# Fitting a minibinder to a nucleoid-associated protein

The site on this Microgenomates group nucleoid-associated protein is mostly helical, with leucine, isoleucine and methionine interspersed among glutamines and charged residues. A binder has to cover the greasy side chains without leaving their polar neighbours buried and unpaired.

Target sequence: MGLLDGVKQLGDLNQMRKTAQQIQSQLAAERVEVVKQTSKGTLKIVLTGDQKVLEVSLDGVRDYELEAALGEALYKSQMVAASKLQQLSGGMGGLMGGGGQ

Starting two-helix minibinder: SDEEEERLILARIAFFERVVAEFQDAYERFRSGDGVSAEEFSAALQRGRLAIDQLERLLAELERLRRRARR

Predicted structure:
Amino acid sequence: MGLLDGVKQLGDLNQMRKTAQQIQSQLAAERVEVVKQTSKGTLKIVLTGDQKVLEVSLDGVRDYELEAALGEALYKSQMVAASKLQQLSGGMGGLMGGGGQ
Amino acid sequence: SDEEEERLILARIAFFERVVAEFQDAYERFRSGDGVSAEEFSAALQRGRLAIDQLERLLAELERLRRRARR
Repeated sequence: MGLLDGVKQLGDLNQMRKTAQQIQSQLAAERVEVVKQTSKGTLKIVLTGDQKVLEVSLDGVRDYELEAALGEALYKSQMVAASKLQQLSGGMGGLMGGGGQ
Repeated sequence: SDEEEERLILARIAFFERVVAEFQDAYERFRSGDGVSAEEFSAALQRGRLAIDQLERLLAELERLRRRARR
């Protein structure tokens, strides 16, 4: 008997993947807007529900370089989190000898 | 040895099973409006997607190992 009590079969994993992808797509269709008054003007930031940058503007003028930079920072943060989770899976599985990778 | 390799694979599977369970719980709480922010849920979804990918790879690896060990 397999050791996957919460995930039974490879087919069950494929269905979970499809469900997670559908949820991600729904989040990608959502918009989150923040508007702040600053000493330099009215700052507006728009993200998708899954944290992609759609707009960074000041007084209605988009700053495409800042949009790209913020998007890259969010992506890199996500990559660090993914790398850490992988590292923990190896460390937890091989505490005495597994280590690190 | 094949036995040691299998134990390591099974331990990783167990780890990622817990991550998937955490995502499922976060999803249910998010749908019910029960104490999960959008930021917390987005993080749980990303970890859950990674865990599902890893479980597929680990299950395939376990199957190959068990076939090899029987030969």

All structures and outcomes here are computed, not measured. Each step makes replacements in the reference, the best binder so far.

## Step 1: A38L and S42D

On binder helix 2, A38 has no stable target contact, and S42 grazes target Q51. The variant's engagement with the target is predicted to intensify greatly, and it becomes the reference. L38 rests on target L27 and G49, while D42 meets target L27 and D50 and hydrogen-bonds to Q51. Together they may anchor the helix to this target loop.

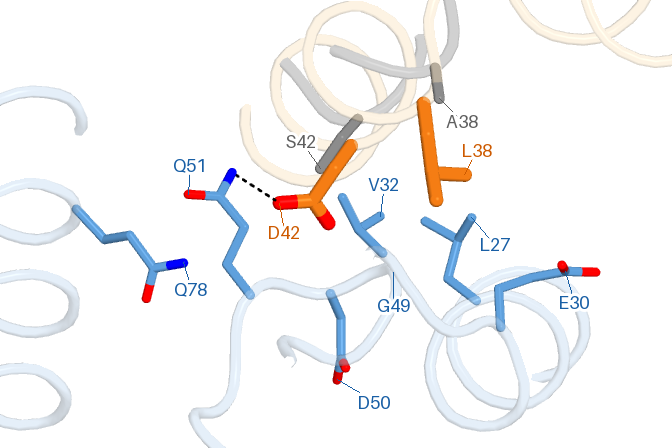
A38L and S42D (old side chains gray, new orange), with target residues including L27, G49, D50 and Q51 in blue. The close-ups each come from a single predicted structure, whose polar contacts are dashed; the text follows the consensus of the predictions, so the two can differ.

## Step 2: L10M and F15W

On helix 1, L10 lacks a lasting contact, while F15 lies against target L85, L88, S89 and M92. The pair is expected to impair binding severely. No reliable bound arrangement emerges, perhaps because tryptophan is too bulky for this patch.

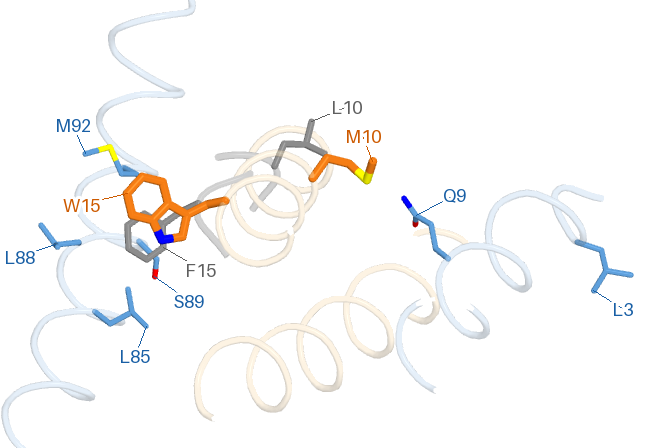
L10M and F15W with target L3, L85, L88 and M92.

## Step 3: A11W and Q46L

Binder A11 touches target G93 and M96, and Q46 hydrogen-bonds to target Q24. Against the reference, the variant is predicted to bind far more weakly. Its placement is uncertain; crowding by tryptophan or leucine's inability to hydrogen-bond could be responsible.

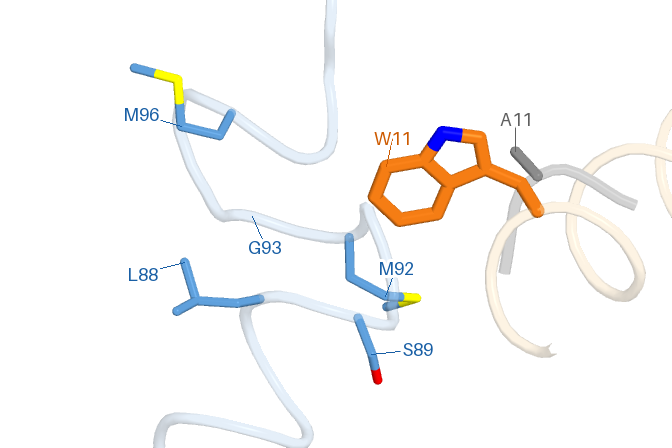
A11W with target M92, G93 and M96.

## Step 4: R12Q and L50H

Binder R12 hydrogen-bonds to target S89, and L50 covers target A82 and L85. This variant is expected to underperform the reference by a wide margin. The complex is poorly defined, possibly because polar histidine suits that nonpolar surface badly.

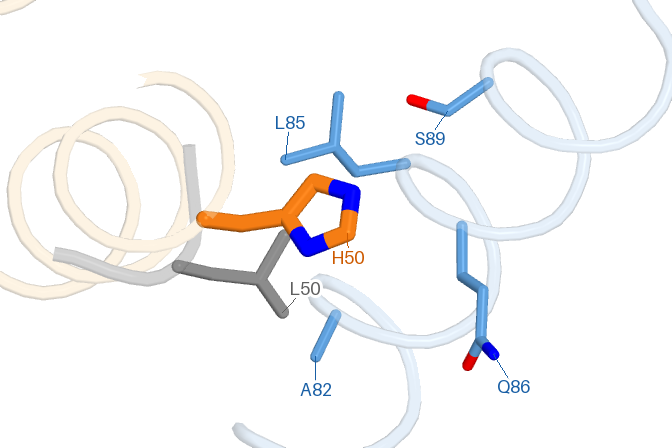
L50H with target A82, L85, Q86 and S89.

## Step 5: L10M and R12Q

Two earlier replacements are combined, at the binder's unengaged L10 and at R12, the partner of target S89. Predicted engagement fades sharply. M10 only brushes target L3, and Q12 skims target S89 and G90. The binder shifts, pulling F15 off target L88 and L38 off target L27 and G49, which may explain the loss.

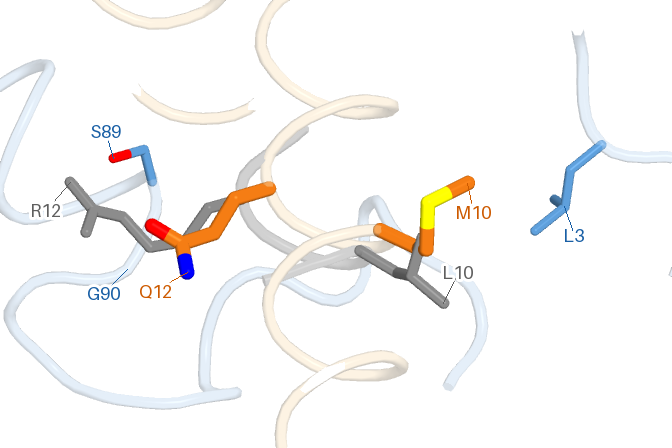
L10M and R12Q with target L3, S89 and G90.

## Step 6: F23A and F41I

Binder F23 lightly touches target A20 and I23, while F41 leans on target I23 and L27. These replacements are predicted to weaken binding greatly. The binder cannot be placed reliably; removing both rings may undermine the interface or its own core.

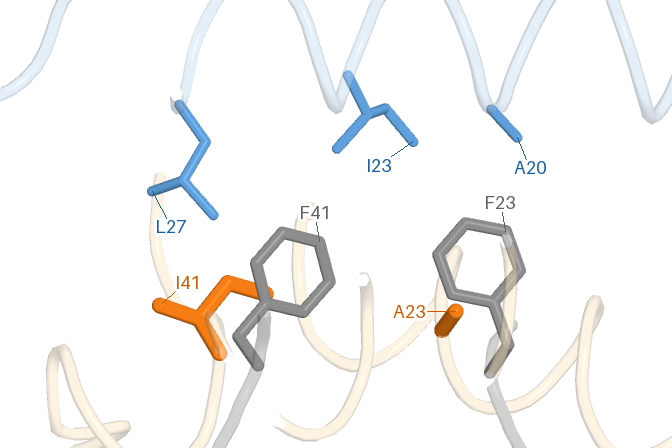
F23A and F41I with target A20, I23 and L27.

## Step 7: D42N and L45Y

Binder D42 hydrogen-bonds to target Q51, and L45 sits among target A20, I23, Q24 and L27. Modelled binding is much weaker than the reference's. Y45 keeps those neighbours, but N42 loses the hydrogen bond and binder L38 leaves target G49. Either the lost charge or the added bulk could loosen the hold on the loop.

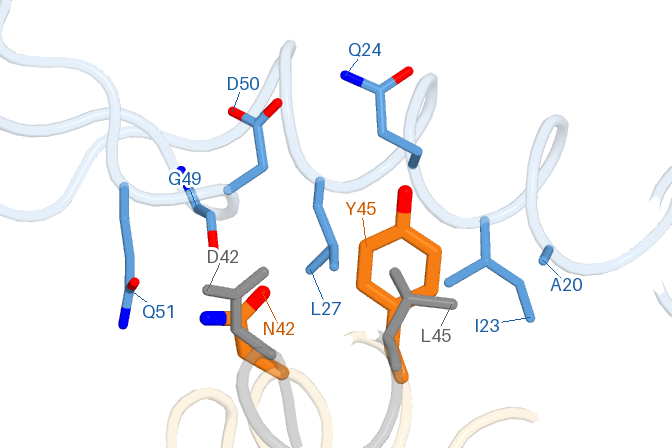
D42N and L45Y with target I23, L27, G49 and Q51.

## Step 8: D53Q and E56W

Binder D53 and E56 both form salt bridges with target R17. The binder carrying these replacements is predicted to fall far short of the reference. It finds no dependable position, plausibly because neither new side chain offsets the arginine's charge.

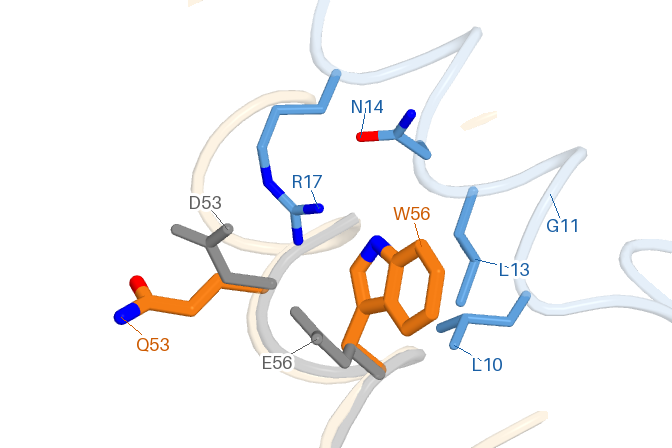
D53Q and E56W laid onto the reference pose, with target L13, N14 and R17.

## Step 9: F15Y and R47G

Binder F15 and R47 both contact target L85, with F15 also reaching L88, S89 and M92. Engagement is expected to drop steeply. The bound geometry is unresolved. Burying tyrosine's hydroxyl may be costly, and glycine may destabilize helix 2.

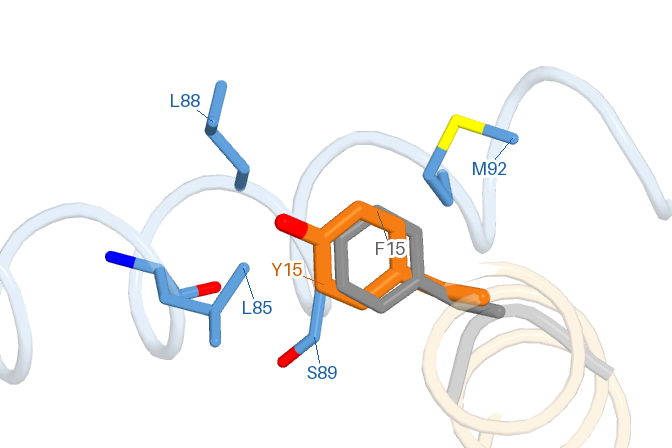
F15Y laid onto the reference pose, with target L85, L88, S89 and M92.

## Step 10: Q46L and E56M

Binder Q46 hydrogen-bonds to target Q24, and E56 pairs with target R17. The replacements are predicted to impair binding greatly. L46 now touches target Q78, and M56 lies along target L13, N14 and R17. Nonpolar packing apparently fails to repay the lost polar bonds.

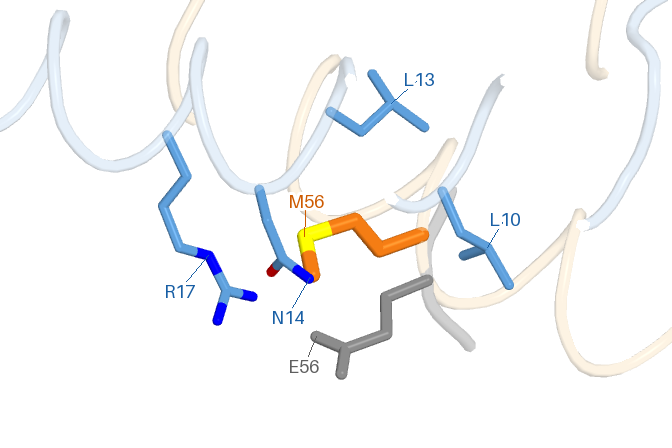
E56M with target L10, L13, N14 and R17.

## Step 11: Q24E and F41M

The binder's own Q24 grazes target M16, and F41 contacts target I23 and L27. The variant is predicted to bind far more tightly and becomes the reference. E24 still grazes M16, and M41 keeps only L27. Binder F23 settles onto target A20 and L38 onto target E30, while binder L38 and L45 leave L27. Flexible methionine may let the helices reseat, but the contacts do not clearly explain the gain.

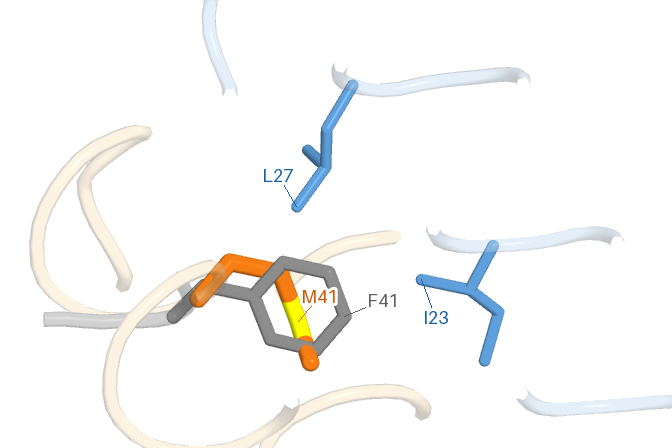
F41M with target I23 and L27.

## Step 12: L45E and R49E

Binder L45 covers target A20, I23 and Q24, and R49 hydrogen-bonds to that glutamine. This variant is expected to trail the reference badly. No trustworthy complex results, perhaps because a negative charge lands on a largely nonpolar surface.

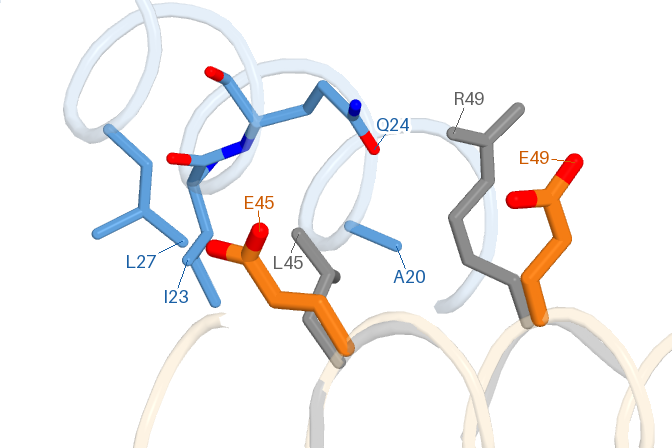
L45E and R49E laid onto the reference pose, with target A20, I23, Q24 and L27.

## Step 13: E4L and E17Y

Binder E4 has no persistent contact, while E17 touches target L3 and hydrogen-bonds to its backbone. Modelled engagement fades drastically. Binder L4 stays unengaged, and the binder docks differently, with Y17 against target R17, A20, Q21 and Q24. Losing the backbone bond may contribute to that move.

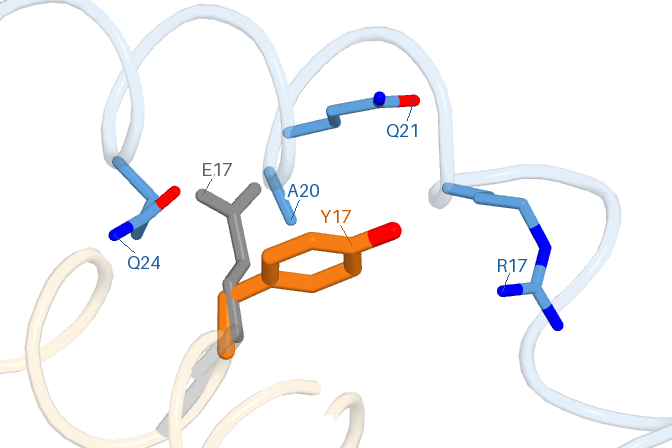
E17Y with target R17, A20, Q21 and Q24, the old binder laid onto the new pose.

## Step 14: Y27V and Q46R

Binder Y27 rests on target I23, and Q46 by now only brushes target Q24. The pair is predicted to improve binding, and both replacements carry forward. V27 fits against target T19 and I23, while R46 hydrogen-bonds to target Q78 and the D50 backbone. Binder R31 also gains a hydrogen bond to target Q22. Arginine's reach and valine's compactness may both help.

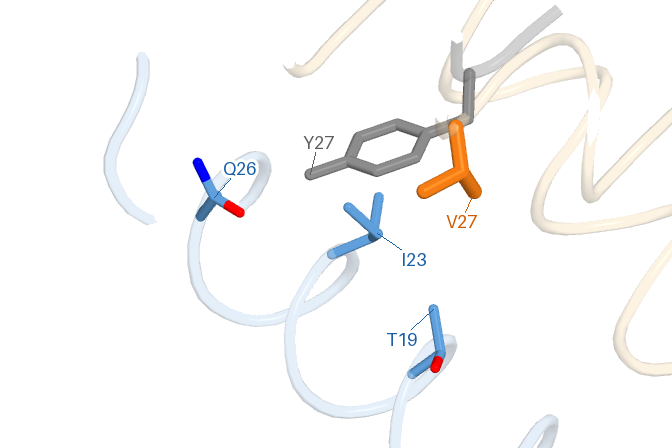
Y27V with target T19, I23 and Q26.

## Step 15: R46Y and E56L

Binder R46 links target D50 and Q78, and E56 pairs with target R17. Compared with the reference, computed binding is far weaker. No convincing placement appears, plausibly because tyrosine cannot reproduce arginine's bonds and leucine cannot form a salt bridge.

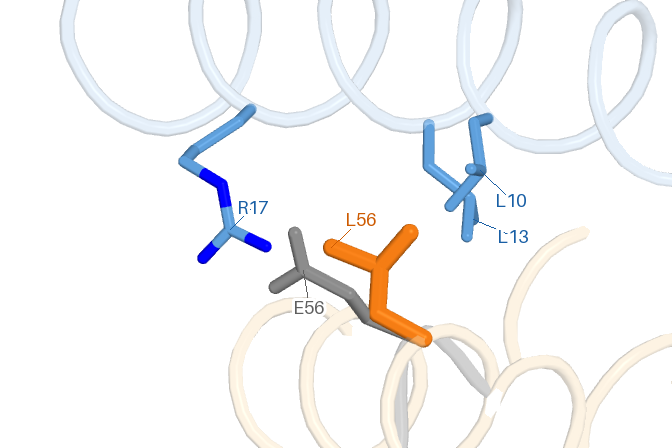
E56L laid onto the reference pose, with target L10, L13 and R17.

## Step 16: R12N and F30V

Binder R12 now just skims target S89 and G90, while F30 covers target I23 and L27. This variant is predicted to underperform the reference. N12 hydrogen-bonds to target S89 and touches M92, but V30 loses steady contact, and binder R31 releases target Q22. Those losses seem to outweigh the gains.

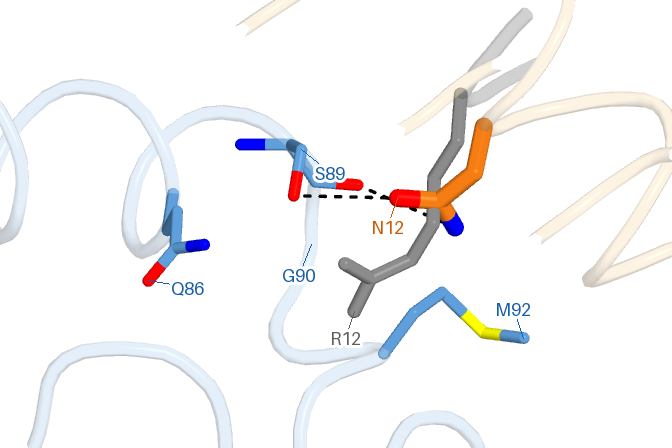
R12N with target Q86, S89, G90 and M92.

## Step 17: F15G and E17I

Binder F15 lies against target L85, L88 and S89, and E17 against target L3. Engagement is expected to weaken greatly. G15 holds no stable contact, I17 only grazes target L3 and V7, and the binder shifts. Glycine presumably leaves the leucines uncovered and may loosen helix 1.

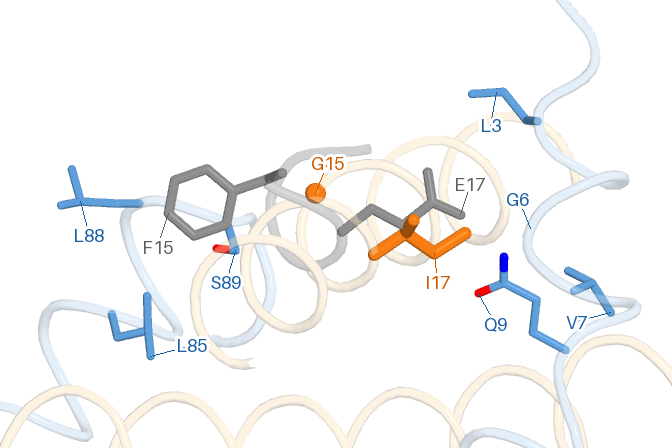
F15G and E17I with target L3, V7, L85, L88 and S89.

## What the predictions favor

The best design comes from step 14. It carries Q24E, Y27V, A38L, F41M, S42D and Q46R, has a confidently modelled interface, and is predicted to bind far better than the start.

Final sequence: SDEEEERLILARIAFFERVVAEFEDAVERFRSGDGVSLEEMDAALRRGRLAIDQLERLLAELERLRRRARR

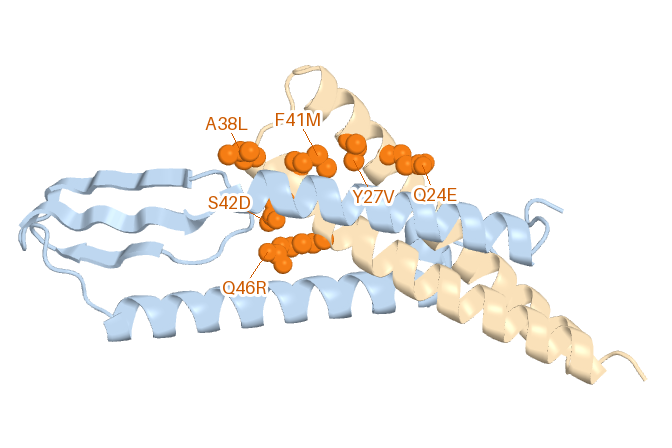
The final complex, with the target pale blue, the binder pale orange and side chains that differ from the start as orange spheres.

Because replacements come in pairs, preferences at single positions are inferences. The predictions favor well-sized nonpolar side chains on two patches. Binder V27, F30, M41 and L45 cover the surface around target I23 and L27, with L38 nearby at target E30. Binder F15 and L50 cover the surface around target L85.

Around these patches, they favor matched polar partners: binder D42 for target Q51, R46 for target Q78 and the D50 backbone, R49 for target Q24, and acidic D53 and E56 for target R17.

They disfavor variants that swap binder F15 for a larger ring or glycine, put tyrosine or glutamate at 45, put histidine at 50, or place hydrophobic residues at 17, 46 or 56. Extra packing appears to be a poor trade for an existing hydrogen bond or salt bridge.